Engineer: What is the target, and where is its site?

Analyst: It is a pyridoxamine 5'-phosphate oxidase family protein from Streptomycetaceae. The site spans several strands and neighbouring loops. Every structure here, and every gain, loss or tie, is computed rather than measured.

Engineer: The target sequence is MAAWADREASRHRTELDRAESLRLLGSVSLGRIVFTQDALPAIRPVNHLLHHGEVIIRTHEGAALTSLTEHAEAQGVVVAYEADAIDPATHCGWSVVVTGYCHLVTDPADLAHYEALLHPWTDHRMSHALRIRPHLVTGVRLSPRRDAPERR

The starting design, a 94-residue minibinder, is NMREIAERKLRYVLRVVRILARKSKKHRKHLYRVGDFIQSVFDTFENRLNEYEDSGEKDEELKREAEFLFEVFLYNVREIKRYFRKVIREIRNQ

Folding the sequences together gives this model.
Amino acid sequence: MAAWADREASRHRTELDRAESLRLLGSVSLGRIVFTQDALPAIRPVNHLLHHGEVIIRTHEGAALTSLTEHAEAQGVVVAYEADAIDPATHCGWSVVVTGYCHLVTDPADLAHYEALLHPWTDHRMSHALRIRPHLVTGVRLSPRRDAPERR
Amino acid sequence: NMREIAERKLRYVLRVVRILARKSKKHRKHLYRVGDFIQSVFDTFENRLNEYEDSGEKDEELKREAEFLFEVFLYNVREIKRYFRKVIREIRNQ
Repeated sequence: MAAWADREASRHRTELDRAESLRLLGSVSLGRIVFTQDALPAIRPVNHLLHHGEVIIRTHEGAALTSLTEHAEAQGVVVAYEADAIDPATHCGWSVVVTGYCHLVTDPADLAHYEALLHPWTDHRMSHALRIRPHLVTGVRLSPRRDAPERR
Repeated sequence: NMREIAERKLRYVLRVVRILARKSKKHRKHLYRVGDFIQSVFDTFENRLNEYEDSGEKDEELKREAEFLFEVFLYNVREIKRYFRKVIREIRNQ
């Protein structure tokens, strides 16, 4: 009971600005893309890197998501992307969500460039890469509460 | 204005959901979920727009975010219309 209650103490939540949020997003390589499939949200874990403020992903789930972006007009498709690093013991860490436009990367020079940056990204040649341009960026940091309870 | 446009599109989408759900047992559950989803997207947009209006219409960041959420709403309406066309084709083909 006491150890469980200590873990349940409220965390101090700090909003992160855009630059720090994107820096943290780029410090890990696993996230989750949320996209539209038959008019409803779908979610898939994917590997990513951050390149010049944009999220680059390789997709093996490409039939659904790649097909969606192939049919997108110049605007691209709207997606969300989430990555985090949260300690499972303390539940402290950070989480970043970006929402923005996702496009299929079609320029062979861009593909070659991303392949070089994603080396040693797994055992496959990339046939498809997606680029997510963040529009909304929300970052939060969760840290132990120092002076709870606060005045009420 | 964005609120009036979004309200009209939401009403249209929800009406078509009900019509198609009556005509197709196969798609009924999915269609109702689509209706619930687009309502949630509208509510997210409207809440941010309300925050902007409550700020005295001076917070430019809230304005830009509301405008982007309007774009997200419109995008989802377009995707839903594409799904409606798929359902209509399947109903016709039986």

How do they meet?

Analyst: The binder's second helix lies against target Asp38 through Pro41. Its third runs from target Leu136 and Tyr101, past Val77 and Val78, to Asp38 and Ala39.

Engineer: Edits always go into the binder's best version so far, the working design. With glutamine in place of Arg78, does it hold on as well as before?

Analyst: Yes, about as well, the prediction says. Arg78, on the third helix, only grazes target Gln75, and glutamine makes no steady contact, so the charge seems dispensable. Arg78 stays.

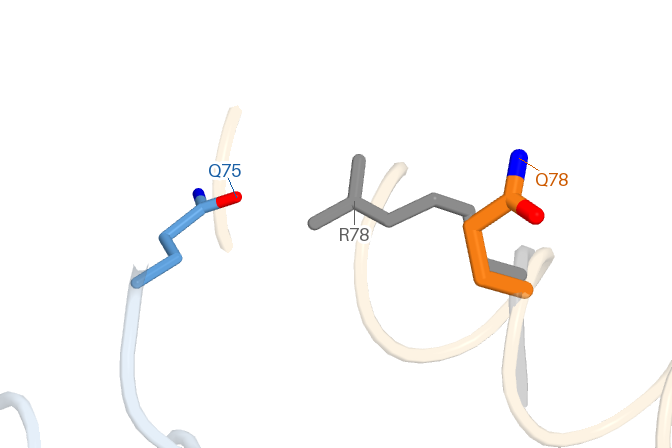
Glutamine in place of Arg78 near target Gln75, with the old side chain gray, the new one orange and the target blue. Only one of the repeated predictions is pictured each time, with dashes for its possible hydrogen bonds; the description keeps to bonds found in a majority of the models.

Engineer: Do tryptophan in place of Phe68 and valine in place of Glu71, both on the third helix, raise, lower or preserve binding?

Analyst: They preserve predicted binding. Phe68 rests against target Thr99, Tyr101, His135 and Leu136. Tryptophan adds Val78, Gly100 and a hydrogen bond to Thr99. But valine cannot make Glu71's hydrogen bond to Tyr101, and binder Val72 loses target Val78. Gains and losses may cancel, and neither edit is kept.

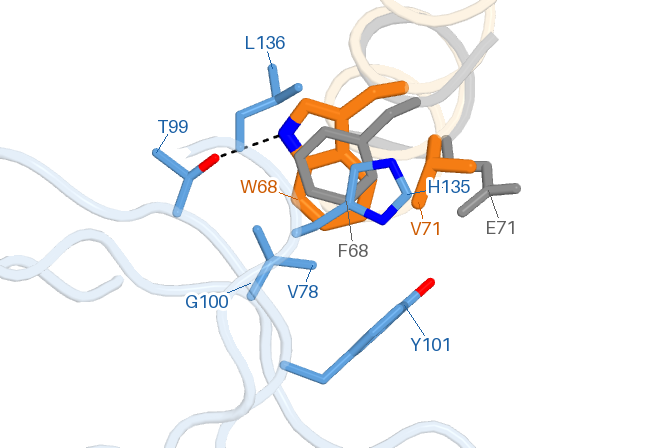
Tryptophan in place of Phe68 and valine in place of Glu71, with target Val78, Thr99, Tyr101, His135 and Leu136.

Engineer: With just asparagine in place of Glu71, does the design gain or lose affinity?

Analyst: Neither; modelled affinity is conserved. The shorter side chain gives up the hydrogen bond and merely brushes target Gln75 and Tyr101. Binder Phe68 picks up target Gly100 and binder Leu69 reaches target Leu136, perhaps compensating. Glu71 stays.

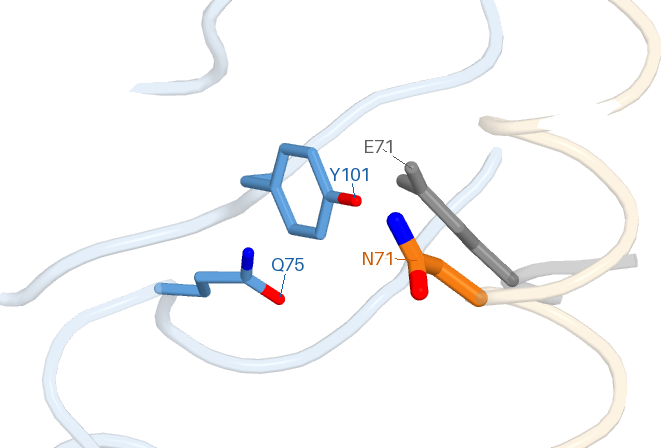
Asparagine in place of Glu71, near target Gln75 and Tyr101.

Engineer: Briefly: methionine in place of Phe68, valine in place of Ile80, and binding?

Analyst: They impair it in the prediction and are dropped. Valine keeps Ile80's contact with target Ala39, further along the third helix. Methionine trades target Thr99 for Gly100. A flexible chain may fit less snugly than a ring, though either edit could be responsible.

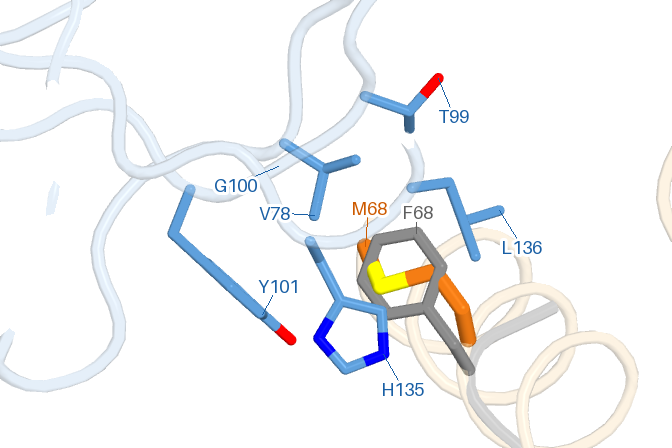
Methionine in place of Phe68, with target Thr99, Gly100, Tyr101, His135 and Leu136.

Engineer: With alanine in place of Phe68 and phenylalanine in place of Tyr75, does it still hold on as well?

Analyst: No, it is predicted to hold far less well, with no reliable placement on the target. Alanine removes the ring at 68, while phenylalanine removes only a hydroxyl from the third-helix ring covering target Val77 and Val78. I suspect the alanine, but the edits are not separated. Both are discarded.

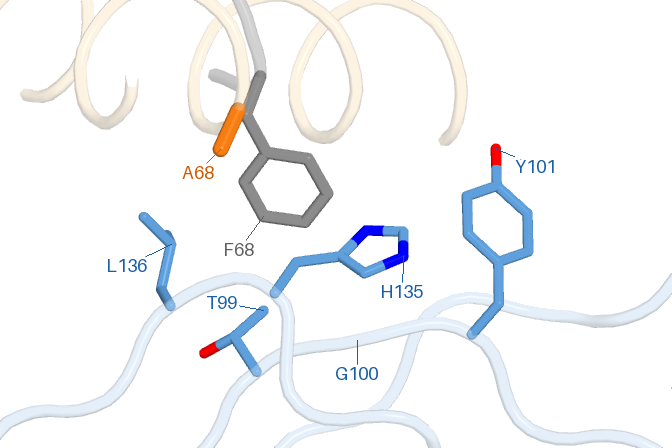
Alanine in place of Phe68, with target Thr99, Tyr101, His135 and Leu136.

Engineer: Does tyrosine in place of Glu79 raise, lower or preserve binding?

Analyst: It lowers predicted binding sharply. Glu79, on the third helix, lies against target Thr36, and with tyrosine there is no trustworthy complex to inspect. A rigid, bulky ring may not fit here. Glu79 stays.

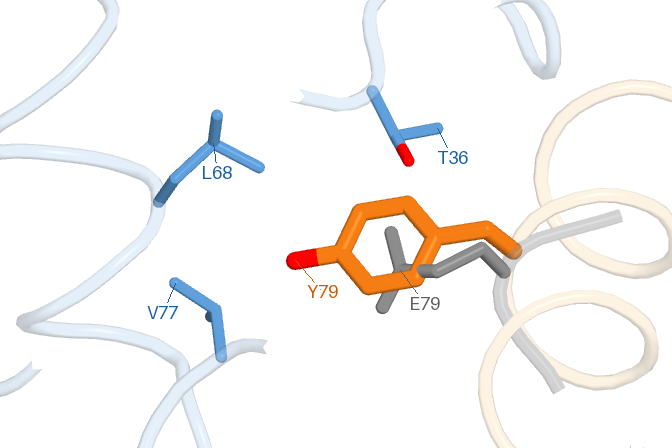
Tyrosine in place of Glu79, near target Thr36, Leu68 and Val77.

Engineer: With alanine in place of Ile80, does it gain or lose affinity?

Analyst: It gains predicted affinity and becomes the working design. Isoleucine presses against target Ala39, whereas alanine hardly reaches it, so the contacts don't explain the gain. Alanine's strong preference for helices might contribute.

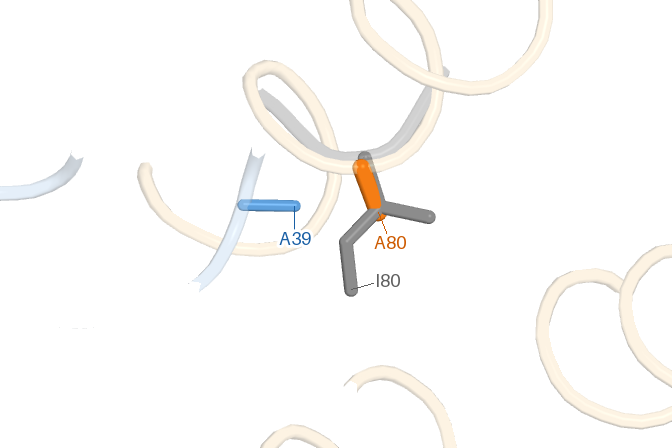
Alanine in place of Ile80, beside target Ala39.

Engineer: Briefly: lysine in place of His30, aspartate in place of Glu57, and binding?

Analyst: No clear computed effect, so neither is kept. On the second helix, lysine retains histidine's contact with target Leu40 and hydrogen bond to the target Asp38 backbone, adding packing and a salt bridge with Asp38. However, binder Phe37 loses Leu40 and binder Tyr83 loses Asp38. Loop position 57 makes no lasting target contact either way.

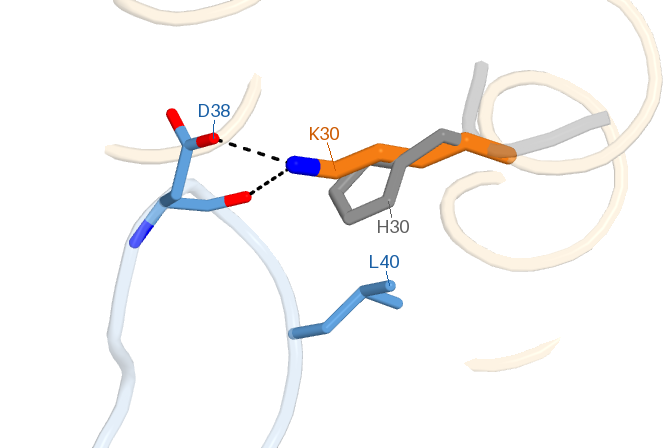
Lysine in place of His30, with target Asp38 and Leu40.

Engineer: With threonine in place of Phe68 and serine in place of Glu71, does it hold on as before?

Analyst: No, its modelled hold is much weaker, and both are dropped. In this working design, Glu71 only skims target Tyr101, as does serine. Threonine keeps just Leu136 from the broad target patch under Phe68, making the lost ring the likelier cause.

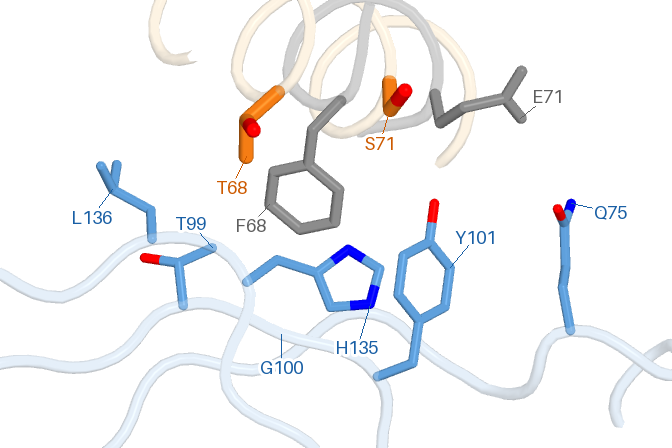
Threonine in place of Phe68 and serine in place of Glu71, with target Thr99, Tyr101, His135 and Leu136.

Engineer: Do lysine in place of His30 and alanine in place of Glu79 raise, lower or preserve binding?

Analyst: They raise predicted binding, and both enter the working design. Lysine keeps histidine's contacts, while alanine eases off target Thr36, only grazing it and Ala39. Binder Arg33 loses target Leu40, and binder Tyr83 loses target Asp38. Contacts don't explain this gain, but adding a positive charge and removing a negative one may suit the acidic Asp38.

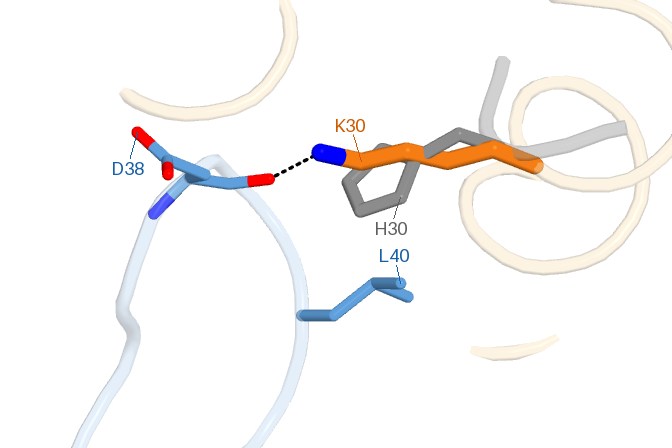
Lysine in place of His30, beside target Asp38 and Leu40.

Engineer: With serine in place of Asn1 and histidine in place of Lys30, does it gain or lose affinity?

Analyst: It loses predicted affinity, so both are discarded. Position 1, at the chain's tip, has no steady target contact with either residue. Histidine matches lysine's contacts, and binder Arg33 and Tyr83 even regain theirs. Lysine's more dependable positive charge may matter, though the serine could contribute to the loss.

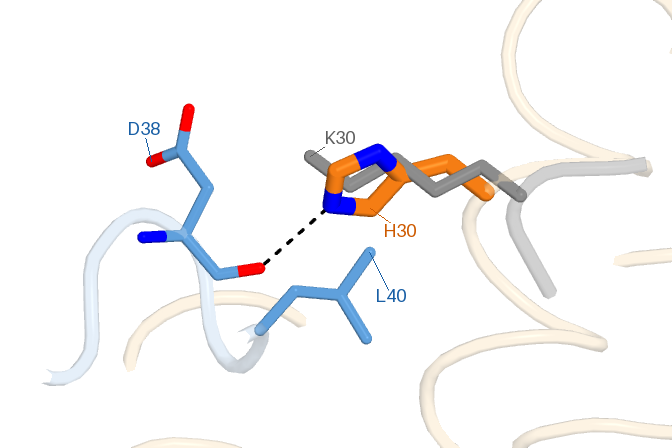
Histidine in place of Lys30, with target Asp38 and Leu40.

Engineer: Briefly: methionine in place of Glu71, arginine in place of Tyr83, and binding?

Analyst: They impair it severely in the prediction, leaving the binder's position uncertain. The pair removes Glu71's hydrogen bond to target Tyr101, present in this working design, and the third-helix ring against target Ala39. Earlier edits at 71 are tolerated, so I suspect Tyr83's loss. Neither is kept.

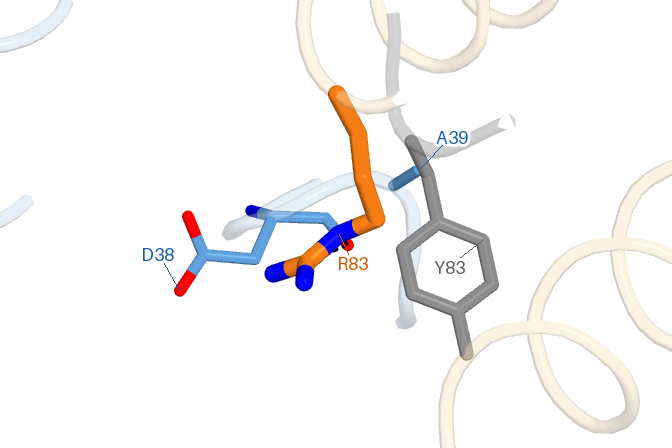
Arginine in place of Tyr83, near target Asp38 and Ala39.

Engineer: With glutamate in place of Tyr75 and isoleucine in place of Tyr83, does it hold on as well?

Analyst: No, predicted binding falls steeply, and no convincing arrangement emerges. Glutamate brings a charge to the greasy target Val77 and Val78, which is probably costly, and isoleucine removes the ring beside target Ala39. Either could be responsible, and both tyrosines stay.

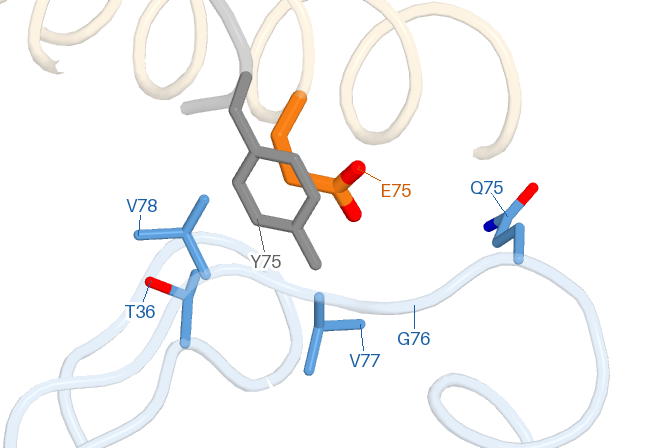
Glutamate in place of Tyr75, near target Thr36, Val77 and Val78.

Engineer: Do aspartate in place of Thr44 and aspartate in place of Glu65 raise, lower or preserve binding?

Analyst: They raise computed binding and join the working design. Position 44, on the second helix, makes no steady target contact before or after. On the third, Asp65 meets target Leu136 just as glutamate does. Binder Arg33 regains target Leu40, suggesting a subtle repositioning, but neither edit can be credited alone.

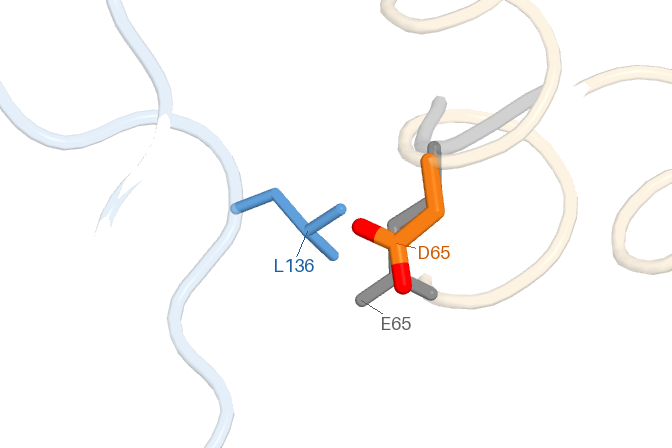
Aspartate in place of Glu65, beside target Leu136.

Engineer: With leucine in place of Phe68, does it gain or lose affinity?

Analyst: It loses a great deal of predicted affinity. Leucine keeps target Thr99, His135 and Leu136 but misses Gly100 and Tyr101. Binder Glu71 also loses its hydrogen bond, and binder Arg33 loses target Leu40. This lone edit suggests that the patch needs a broad aromatic face, beyond mere hydrophobicity. Phe68 stays.

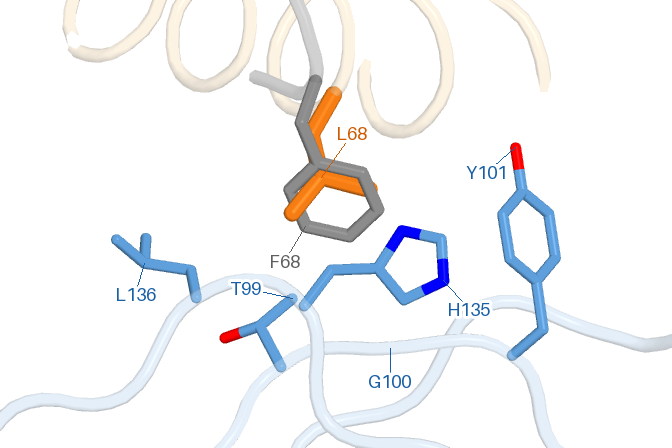
Leucine in place of Phe68, with target Thr99, Gly100, Tyr101, His135 and Leu136.

Engineer: Briefly: arginine in place of Lys30, phenylalanine in place of Ala80, and binding?

Analyst: Essentially no predicted effect, so neither is adopted. Arginine keeps the backbone hydrogen bond and target Leu40, but lacks the salt bridge Lys30 now makes with target Asp38. Phenylalanine, like alanine, scarcely meets target Ala39, though binder Phe37 gains that contact. Position 80 apparently has room for bulk.

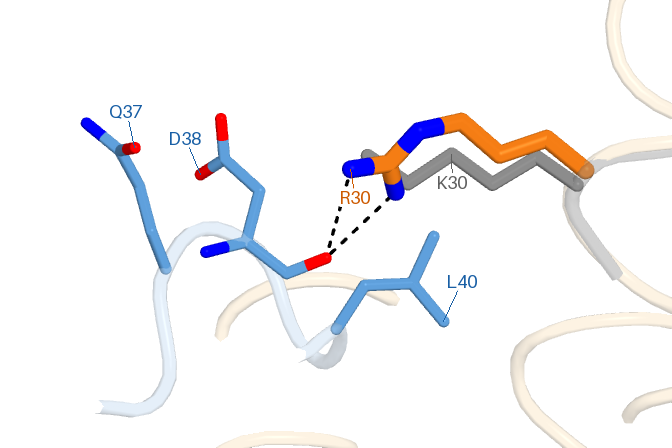
Arginine in place of Lys30, near target Gln37, Asp38 and Leu40.

Engineer: With methionine in place of Lys30, does it still hold on as well?

Analyst: No, its expected hold is far weaker. Methionine lies against target Asp38 and Leu40 but makes neither the hydrogen bond nor the salt bridge, and binder Lys86 loses its own bridge to Asp38. Histidine, lysine and arginine all bond to that backbone, so a hydrogen-bond donor seems important. Lys30 stays.

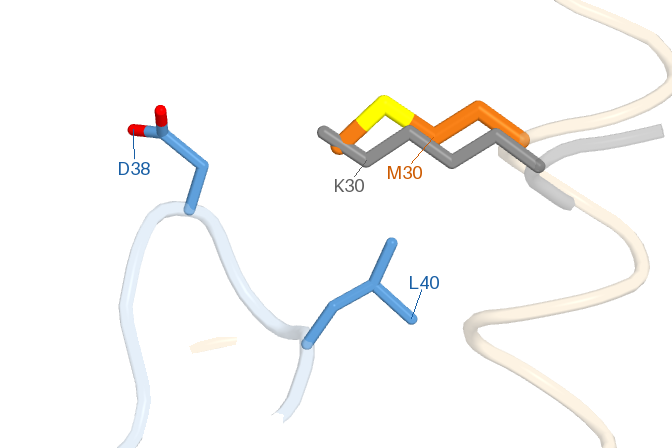
Methionine in place of Lys30, with target Asp38 and Leu40.

Engineer: Does leucine in place of Ala79 raise, lower or preserve binding?

Analyst: It preserves modelled binding. Leucine settles against target Thr36, which alanine only brushes, and binder Lys30 adds packing against target Asp38, without clear benefit. The position seems to tolerate a medium side chain, unlike tyrosine's ring. Ala79 stays.

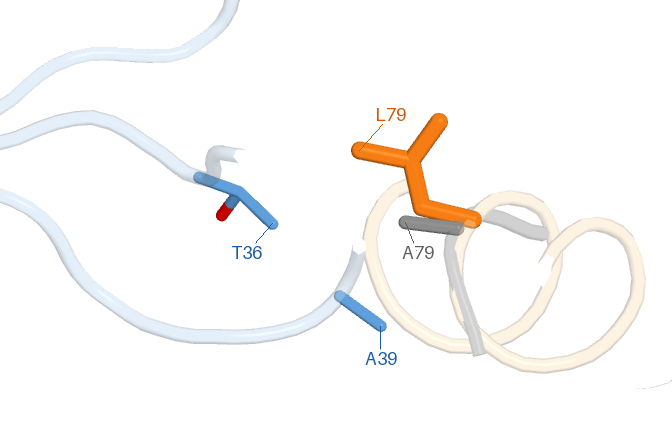
Leucine in place of Ala79, near target Thr36 and Ala39.

Engineer: Which design is best overall?

Analyst: The one carrying Lys30, Asp44, Asp65, Ala79 and Ala80. It is predicted to bind far better than the start, with a confidently modelled interface. Its sequence is NMREIAERKLRYVLRVVRILARKSKKHRKKLYRVGDFIQSVFDDFENRLNEYEDSGEKDEELKRDAEFLFEVFLYNVRAAKRYFRKVIREIRNQ

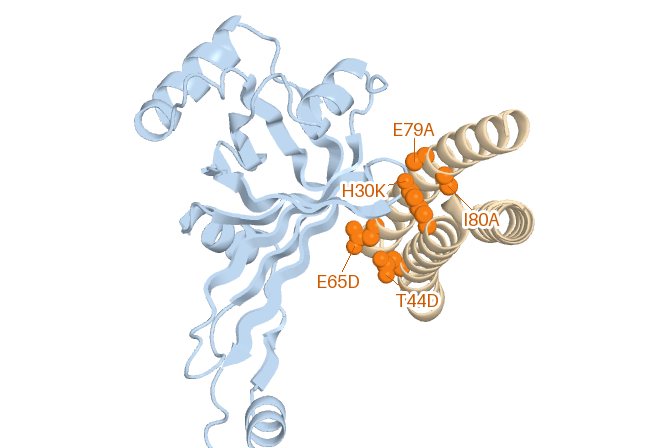
The final complex, with the target pale blue, the binder pale orange and side chains that differ from the start as orange spheres.

Engineer: What does this target want from a binder?

Analyst: The predictions favor an aromatic ring at binder position 68, covering target Thr99 through Tyr101, His135 and Leu136. They also favor a hydrogen-bond donor at 30, preferably lysine, which joins binder Lys86 in salt bridges to target Asp38.

Binder Val72 and Tyr75 cover the target's valines, while binder Arg33, Val34, Phe37 and Tyr83 surround target Ala39 through Pro41. Keeping both tyrosines looks prudent, though they change only in paired edits. At the edges, binder Asp65 and Leu69 meet target Leu136, binder Asn76 hydrogen-bonds to target Thr36, and binder Glu71's bond to target Tyr101 appears replaceable.

Alanine suffices at binder positions 79 and 80. The predictions argue against a nonaromatic residue at 68, methionine at 30 and tyrosine at 79, and against assuming that extra contact means tighter binding.